# Shaping a nanobody against a UspA domain

A phenylalanine sits on a loop between helices in our target, a UspA domain-containing protein from Bacteria division TA06. Nearby, the helices present both hydrophobic and charged side chains. Our binder is a nanobody. The structures and outcomes here all come from computation, with no affinity measured.

Target sequence: MTILLALSTTRESKHGVEYALSRAAEADAELVSLFVVDRNIAASLFGQLMDAGFVGEKVGRDLEGTILKDYAARGRRRLEAIASAAGERGIRLRTELVEGNFAEETLRTMEEVGADLIILMRAERSQLSRLLFGSAVNQVRELAICPVEIVEES

Starting nanobody: QVQLQESGGGLVQPGGSLTLSCAASGYTDNLIFMGWFRQAPGKENEGVAAITVDVGTPTYADSVKGRFTISRDNAKDTVYLRMNSLKPEDTAIYYCASVDWDDDEYRIKIYWGQGTQVTVSS

This is the structural model for those sequences.
Amino acid sequence: MTILLALSTTRESKHGVEYALSRAAEADAELVSLFVVDRNIAASLFGQLMDAGFVGEKVGRDLEGTILKDYAARGRRRLEAIASAAGERGIRLRTELVEGNFAEETLRTMEEVGADLIILMRAERSQLSRLLFGSAVNQVRELAICPVEIVEES
Amino acid sequence: QVQLQESGGGLVQPGGSLTLSCAASGYTDNLIFMGWFRQAPGKENEGVAAITVDVGTPTYADSVKGRFTISRDNAKDTVYLRMNSLKPEDTAIYYCASVDWDDDEYRIKIYWGQGTQVTVSS
């Protein structure tokens, strides 16, 4: 049995990680942990920085690339922490970090690893956030070929 | 809720050096980067330097590359801007900024310090 845990910069929590680890332990499953550096978040950040009057398009482009690297580093640290916790519990773990669209990369990984369960985290936000991030979660639920469990952020 | 306090500004001769400090408090886990902006009389606001919070990678405006250095201490409480080889064109009010991601509004939130004057006079 293979469980896929999908995370991103805005779709991660300590509670959801603990849930996934417990689920994997109970099922004697392999846990695949995916962190997606979400392009939509990066694009929104760059646009908002320009709108807020950060002068110099060149500085803005350099900063966008630096922010993406910083998010990737953050993602790697999160995956390392999950790997450490899984190791302490004897859970077989694989980790992946990708840059892309959250729903697309989650579904691609589901097929690649033959996931029997997907675990996602949901954060309820403003109306705009619900439209952008709720849609991605709903897309995974609609297109996944395995069960999807959603852990509420608390 | 983020509070920023700049210090280190002053009057300096061309070719001189200054180091600006920005003490930060109250920021959240959603901090993206901290940076320095400046505004000279009659000119637009200009981003000077920025540093990301996790990797700590600096970014500079072309006008200050090689002369200015941004750094952040390991405690993440203070950001520095070391300014060398200062020119009259560097005369401005320098503002520290903290840029956070606001998950509730799905947008950035910018917190500004009150500014510190740097004057480079002949």

Numbering runs sequentially along each chain, without an antibody scheme. Mutations are always in the nanobody, and target residues are identified as such. Each mutant is built on, and compared with, the current lead, initially the starting design.

## Mutant 1

Are Ile32 to Lys, Phe33 to Arg, Thr52 to Arg and Ile108 to Asn predicted to strengthen or weaken binding? To weaken it.

No reliable pose emerges, so we can only reason from the lead. There, Ile32, Phe33 and Ile108 cover a hydrophobic patch including target Leu45, Leu49 and Ile67, where charged or polar replacements probably fit poorly.

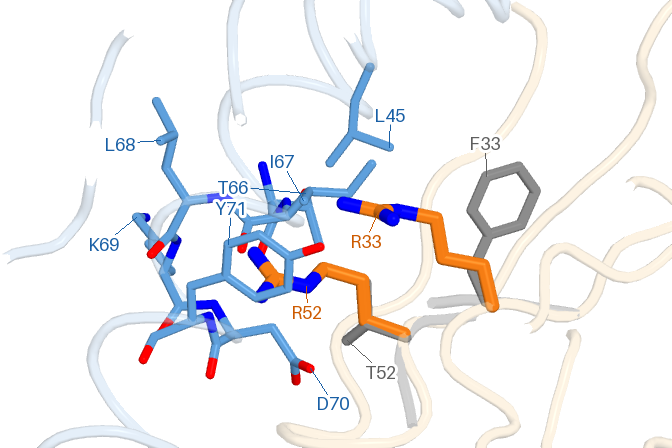
Phe33 to Arg and Thr52 to Arg, laid onto the lead's pose near target Ile67 and Asp70, with old side chains gray, new ones orange and target residues blue. These views use one predicted model apiece and draw its polar contacts as dashes; the text counts only contacts that most of the models share.

## Mutant 2

With Thr52 to Val, Val99 to Ile and Asp104 to His, is predicted binding increased, decreased or unchanged? Decreased.

Valine resembles threonine in shape but lacks the hydroxyl that bonds to target Asp70. Val99 only grazed target Phe54, and Asp104 made a backbone hydrogen bond with target Ser126. Without a trustworthy model of this mutant, the cause stays uncertain.

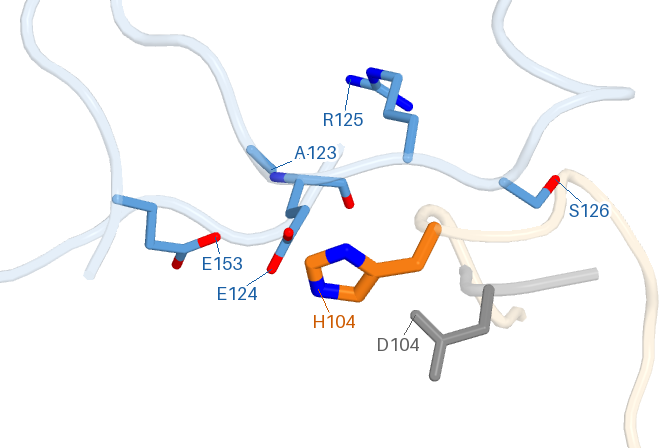
Asp104 to His beside target Glu124, Arg125 and Ser126.

## Mutant 3

True or false: Thr52 to Val with Asp54 to Lys costs some predicted binding? True.

The placement is again uncertain. Besides removing that hydroxyl, this mutant reverses the charge of a CDR2 residue that formed salt bridges with target Arg74 and Arg77, plausibly turning attraction into repulsion.

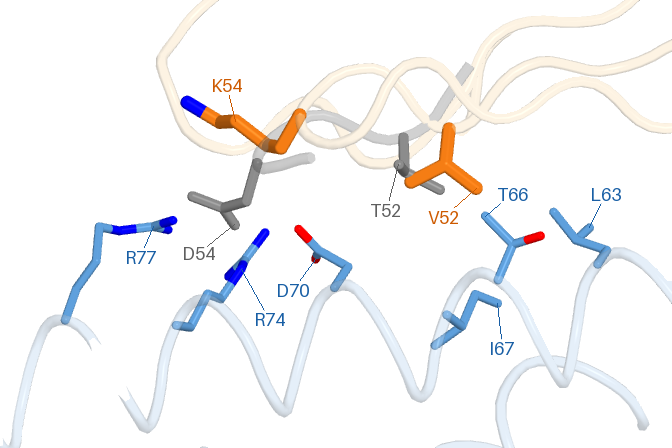
Asp54 to Lys and Thr52 to Val near target Asp70, Arg74 and Arg77.

## Mutant 4

Would you expect Phe33 to Gly with Val99 to Asp to hold the target more firmly? The prediction is less firmly.

Glycine removes the CDR1 ring lying against target Leu49, Leu63 and Ile67, while aspartate introduces charge near target Phe54. Either could be costly, and there is no dependable pose to inspect.

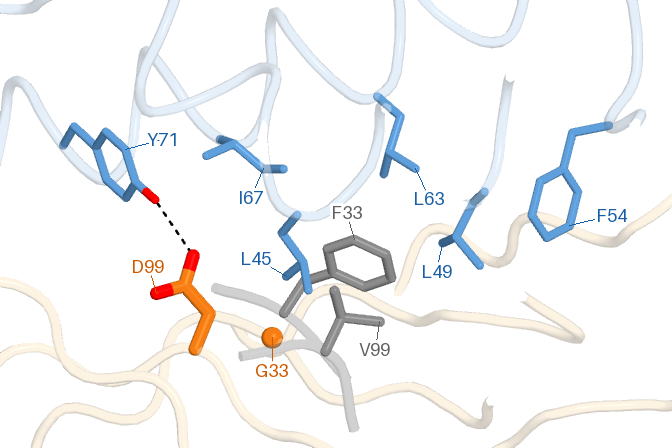
Phe33 to Gly and Val99 to Asp near target Leu49, Phe54 and Leu63.

## Mutant 5

How do Phe33 to Gly and Asp54 to Pro change predicted affinity? They probably lower it.

The mutant finds no convincing placement. The ring is missing again, and proline offers neither a charge for the target's arginines nor a backbone NH for target Asp70. The starting design remains the lead.

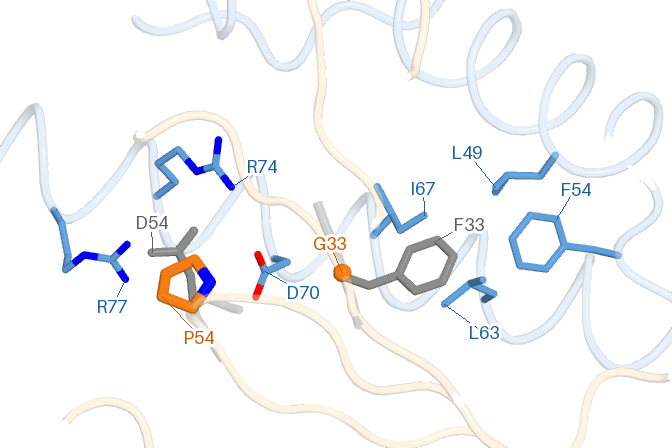
Asp54 to Pro and Phe33 to Gly, laid onto the lead's pose near target Leu63, Asp70 and Arg77.

## Mutant 6

Is Ala50 to Thr predicted to strengthen or weaken binding? To strengthen it, making this the current lead.

Ala50, in CDR2, touched target Leu63, yet threonine keeps no consistent contact. Elsewhere, Val99 now meets target Leu49. The benefit may be indirect, since the contacts at position 50 do not explain it.

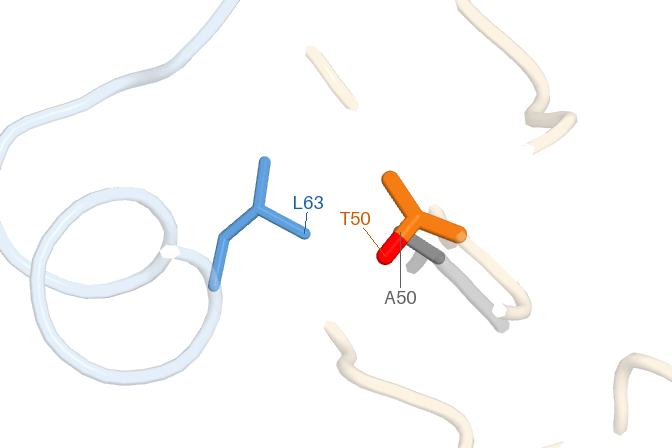
Ala50 to Thr beside target Leu63.

## Mutant 7

How would you classify predicted binding after Leu31 to Thr, Ile32 to Trp and Tyr106 to Gln? Increased, and all three carry forward.

Tryptophan keeps isoleucine's contacts with target Leu45 and Tyr71 and extends to Arg74, as a broad ring can. Gln106 trades target Ile41 and Arg125 for Leu132. Positions 31 and 106 retain their backbone hydrogen bonds, though Asp54 loses its salt bridge to target Arg74. No single mutation can claim the gain.

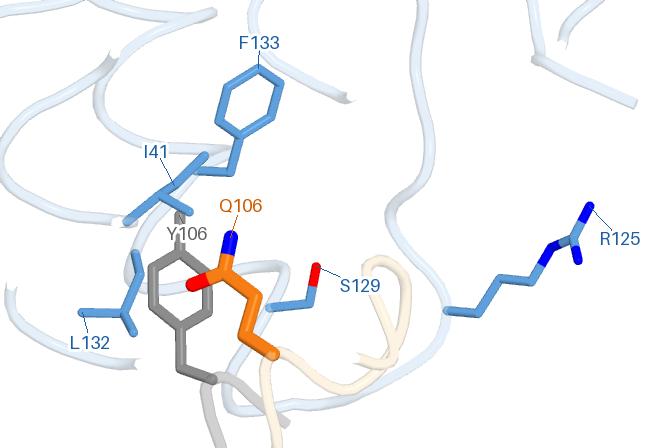
Tyr106 to Gln near target Ile41, Arg125 and Leu132.

## Mutant 8

True or false: Val99 to Met with Glu105 to Ile sacrifices predicted binding? False; it gains, and becomes the current lead.

In CDR3, Glu105 only brushed the target, whereas isoleucine settles against target Leu128 and Ser129. Met99 makes less contact than valine did. The hydrophobic fit at 105 is the likelier explanation, although it is not tested alone.

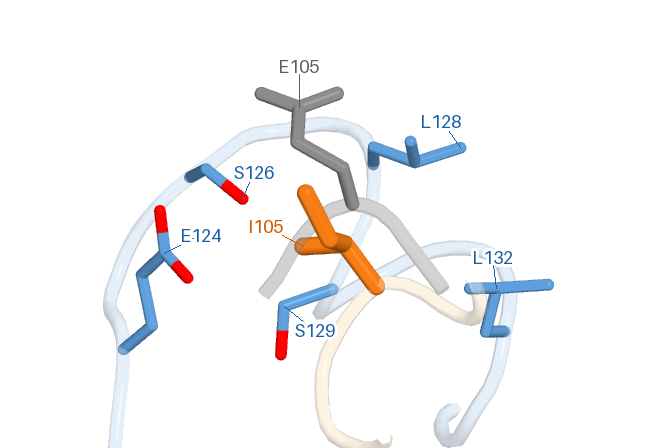
Glu105 to Ile near target Leu128 and Ser129.

## Mutant 9

Do you think Asp54 to Glu, Trp101 to Phe, Asp104 to Gly and Ile108 to Val give a firmer hold? In the prediction, yes, and all four stay.

The longer Glu54 keeps the salt bridge to target Arg77, reaches Ala73 and bonds to Asp70 through its backbone. Phe101 keeps target Leu45 and exchanges Ser44 and Gln48 for Ile41, while Val108 still holds target Gln48. Gly104 surrenders a salt bridge to target Arg11, so a set of mutations can improve a design despite losing an attractive contact.

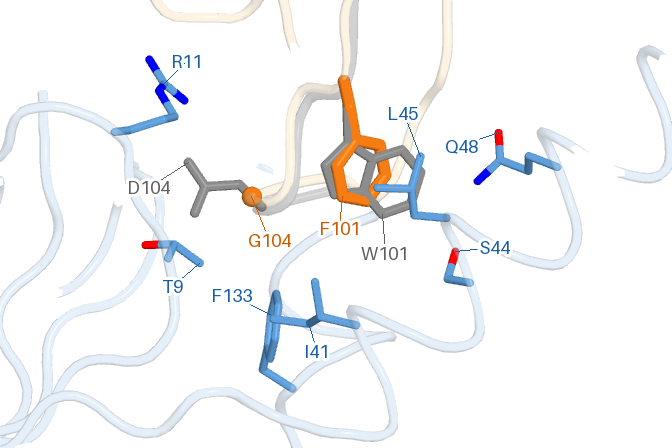
Asp104 to Gly and Trp101 to Phe near target Arg11, Ile41 and Leu45.

## Mutant 10

What do Thr31 to Val, Phe33 to Leu, Val55 to Gly and Ile105 to Leu do to predicted affinity? They lower it sharply.

Phe33 spanned target Leu49, Phe54, Leu63 and Ile67; leucine reaches only Ile67. Gly55 loses target Lys69 and the hydrogen bond to Asp70, and Leu105 slips off target Leu128. Val31 keeps its backbone bond. Hydrophobic character apparently needs the appropriate shape too.

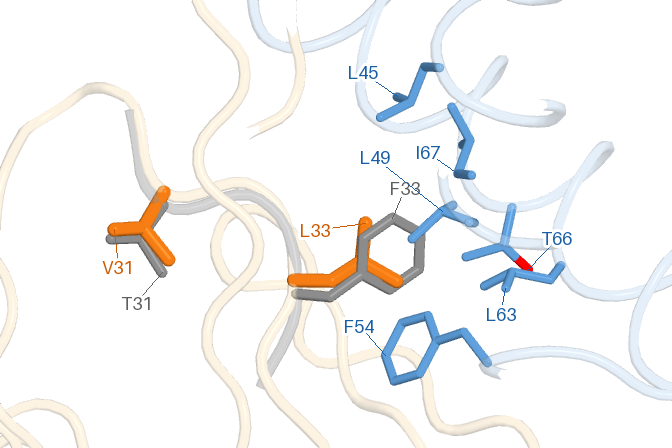
Phe33 to Leu and Thr31 to Val, with target Leu49, Phe54, Leu63 and Ile67.

## Mutant 11

Should Val53 to Ser, Asp103 to Phe, Gly104 to Ser and Ile105 to Lys strengthen or weaken binding? They are predicted to weaken it.

Phe103 adds contact with target Ile41 and Tyr71 but forfeits aspartate's hydrogen bonds to Thr10. Lys105 abandons target Leu128, and both serines remain peripheral. The added surface seemingly cannot repay these losses.

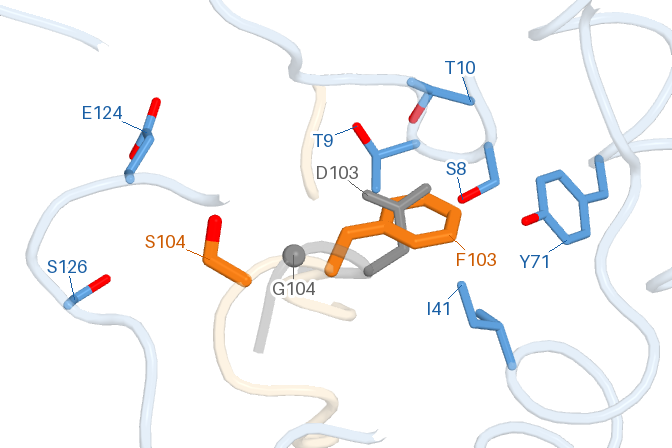
Asp103 to Phe and Gly104 to Ser near target Thr10, Ile41 and Tyr71.

## Mutant 12

Do Asp29 to Glu and Thr52 to Ser leave predicted binding increased, decreased or unchanged? Increased, giving a new lead.

Both preserve their chemistry: Glu29 still pairs with target Arg77, and Ser52 still hydrogen-bonds to target Asp70. Nearby, Trp32 gains target Thr10 and Phe33 gains target Thr66, while some CDR3 contacts fade. A subtle reseating may be responsible.

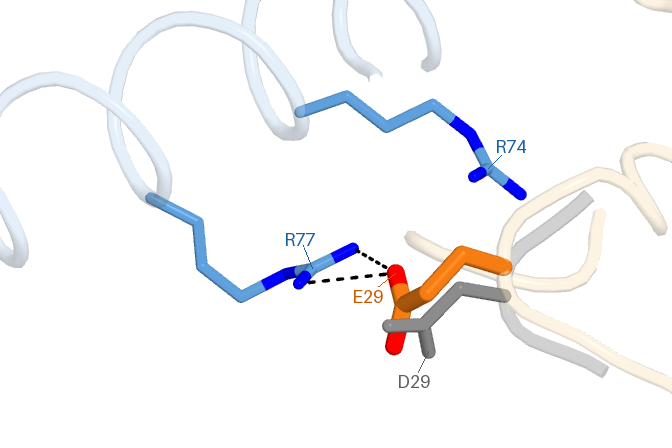
Asp29 to Glu beside target Arg74 and Arg77.

## Mutant 13

True or false: Ser52 to Asp with Asp103 to Asn gives up predicted binding? True, and by a large margin.

Asp52 replaces a hydrogen bond to target Asp70 with a like charge, which probably repels it. Asn103 bonds to target Thr9 instead of Thr10, and the salt bridge from Glu29 disappears. We cannot divide the loss between the mutations.

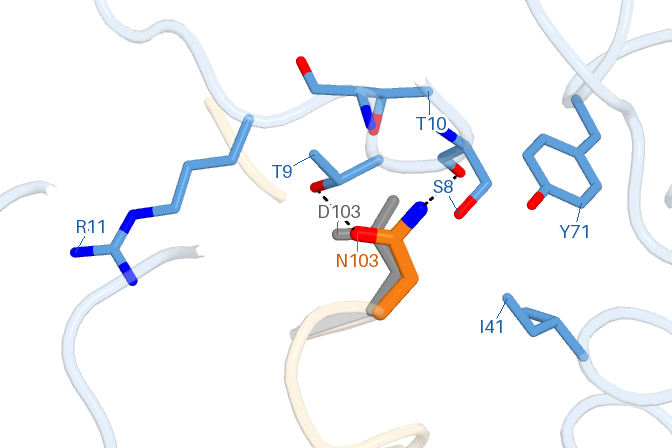
Asp103 to Asn near target Thr9, Thr10 and Arg11.

## Mutant 14

Might Val53 to His with Phe101 to Met bind more firmly than the current lead? No, less firmly, according to the prediction.

Histidine, like valine, only skims target Asp70 and Arg74. Met101 keeps target Leu45 but shifts from Ile41 to Leu49, and Glu29 loses its salt bridge. A rigid ring may suit position 101 better than a flexible chain.

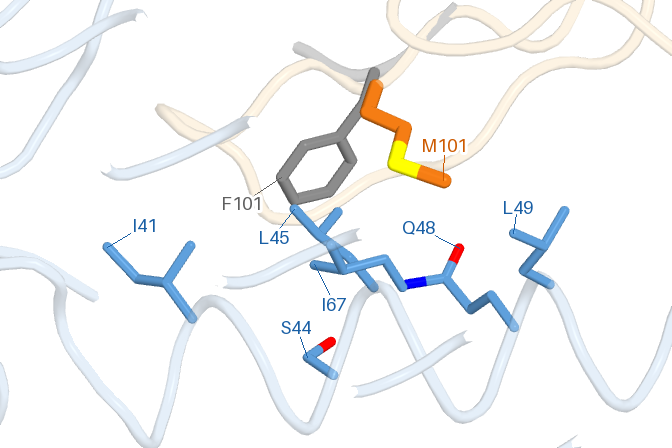
Phe101 to Met near target Ile41, Leu45 and Leu49.

## Mutant 15

How does predicted affinity respond to Phe33 to Val, Thr50 to Ile and Val108 to Ala? It probably falls.

Val33 retains target Leu49 but loses Leu63, Thr66 and Ile67. Ile50 keeps target Phe54, which Thr50 now touches in the lead, and adds Leu63. Ala108 holds only its backbone bond to target Gln48. Shrinking two side chains likely outweighs enlarging one.

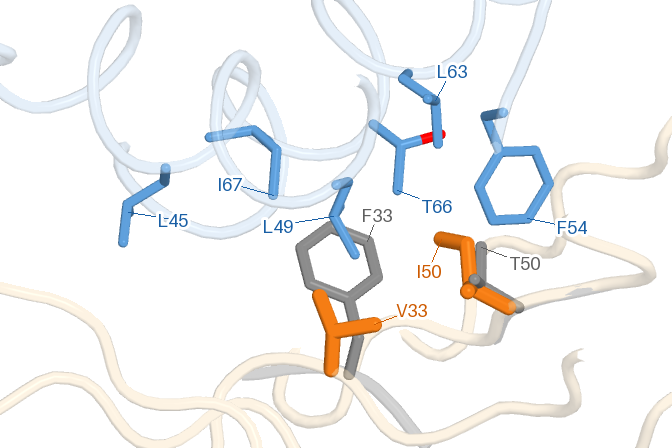
Phe33 to Val and Thr50 to Ile near target Leu49, Phe54 and Leu63.

## Mutant 16

Is Trp32 to Tyr predicted to strengthen or weaken binding? To weaken it greatly.

Tyrosine keeps target Leu45 and Arg74 and even hydrogen-bonds to Thr10, but loses Tyr71. Because this mutation stands alone, the loss belongs to position 32, where tryptophan's larger ring probably fills the space better.

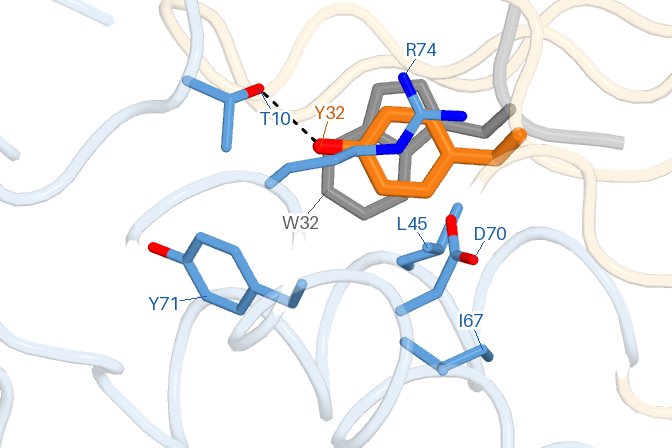
Trp32 to Tyr among target Thr10, Leu45, Tyr71 and Arg74.

## What this target wants

The best design is mutant 12, predicted to bind far better than the start, with a confidently modelled interface.

Final nanobody: QVQLQESGGGLVQPGGSLTLSCAASGYTENTWFMGWFRQAPGKENEGVATISVEVGTPTYADSVKGRFTISRDNAKDTVYLRMNSLKPEDTAIYYCASMDFDDGIQRVKIYWGQGTQVTVSS

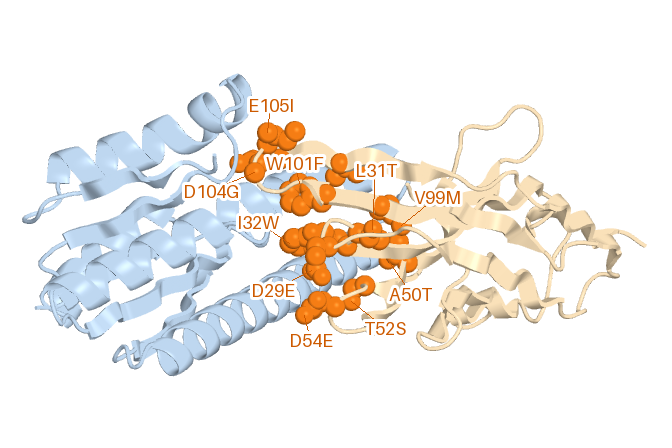
The final complex, with the target pale blue, the nanobody pale orange and side chains that differ from the start as orange spheres.

The predictions favor aromatic rings on the hydrophobic face: Trp32 against target Leu45 and Tyr71, Phe33 across target Leu49, Leu63 and Ile67, and Phe101 on target Ile41. Framework Phe37 and Thr50 meet target Phe54, while Ile105 covers target Leu128.

Around that core, they favor acids at 29 and 54 for target Arg77, a small hydroxyl side chain at 52 for target Asp70, and Asp103 for target Thr10. Val55, Gln106 and Val108 combine close packing with backbone hydrogen bonds.

They argue against smaller side chains at 32 and 33, charge in the hydrophobic patch, an acid at 52 and a base at 54. Most of these preferences are inferred from grouped mutations; only Thr over Ala at 50 and Trp over Tyr at 32 are compared in isolation.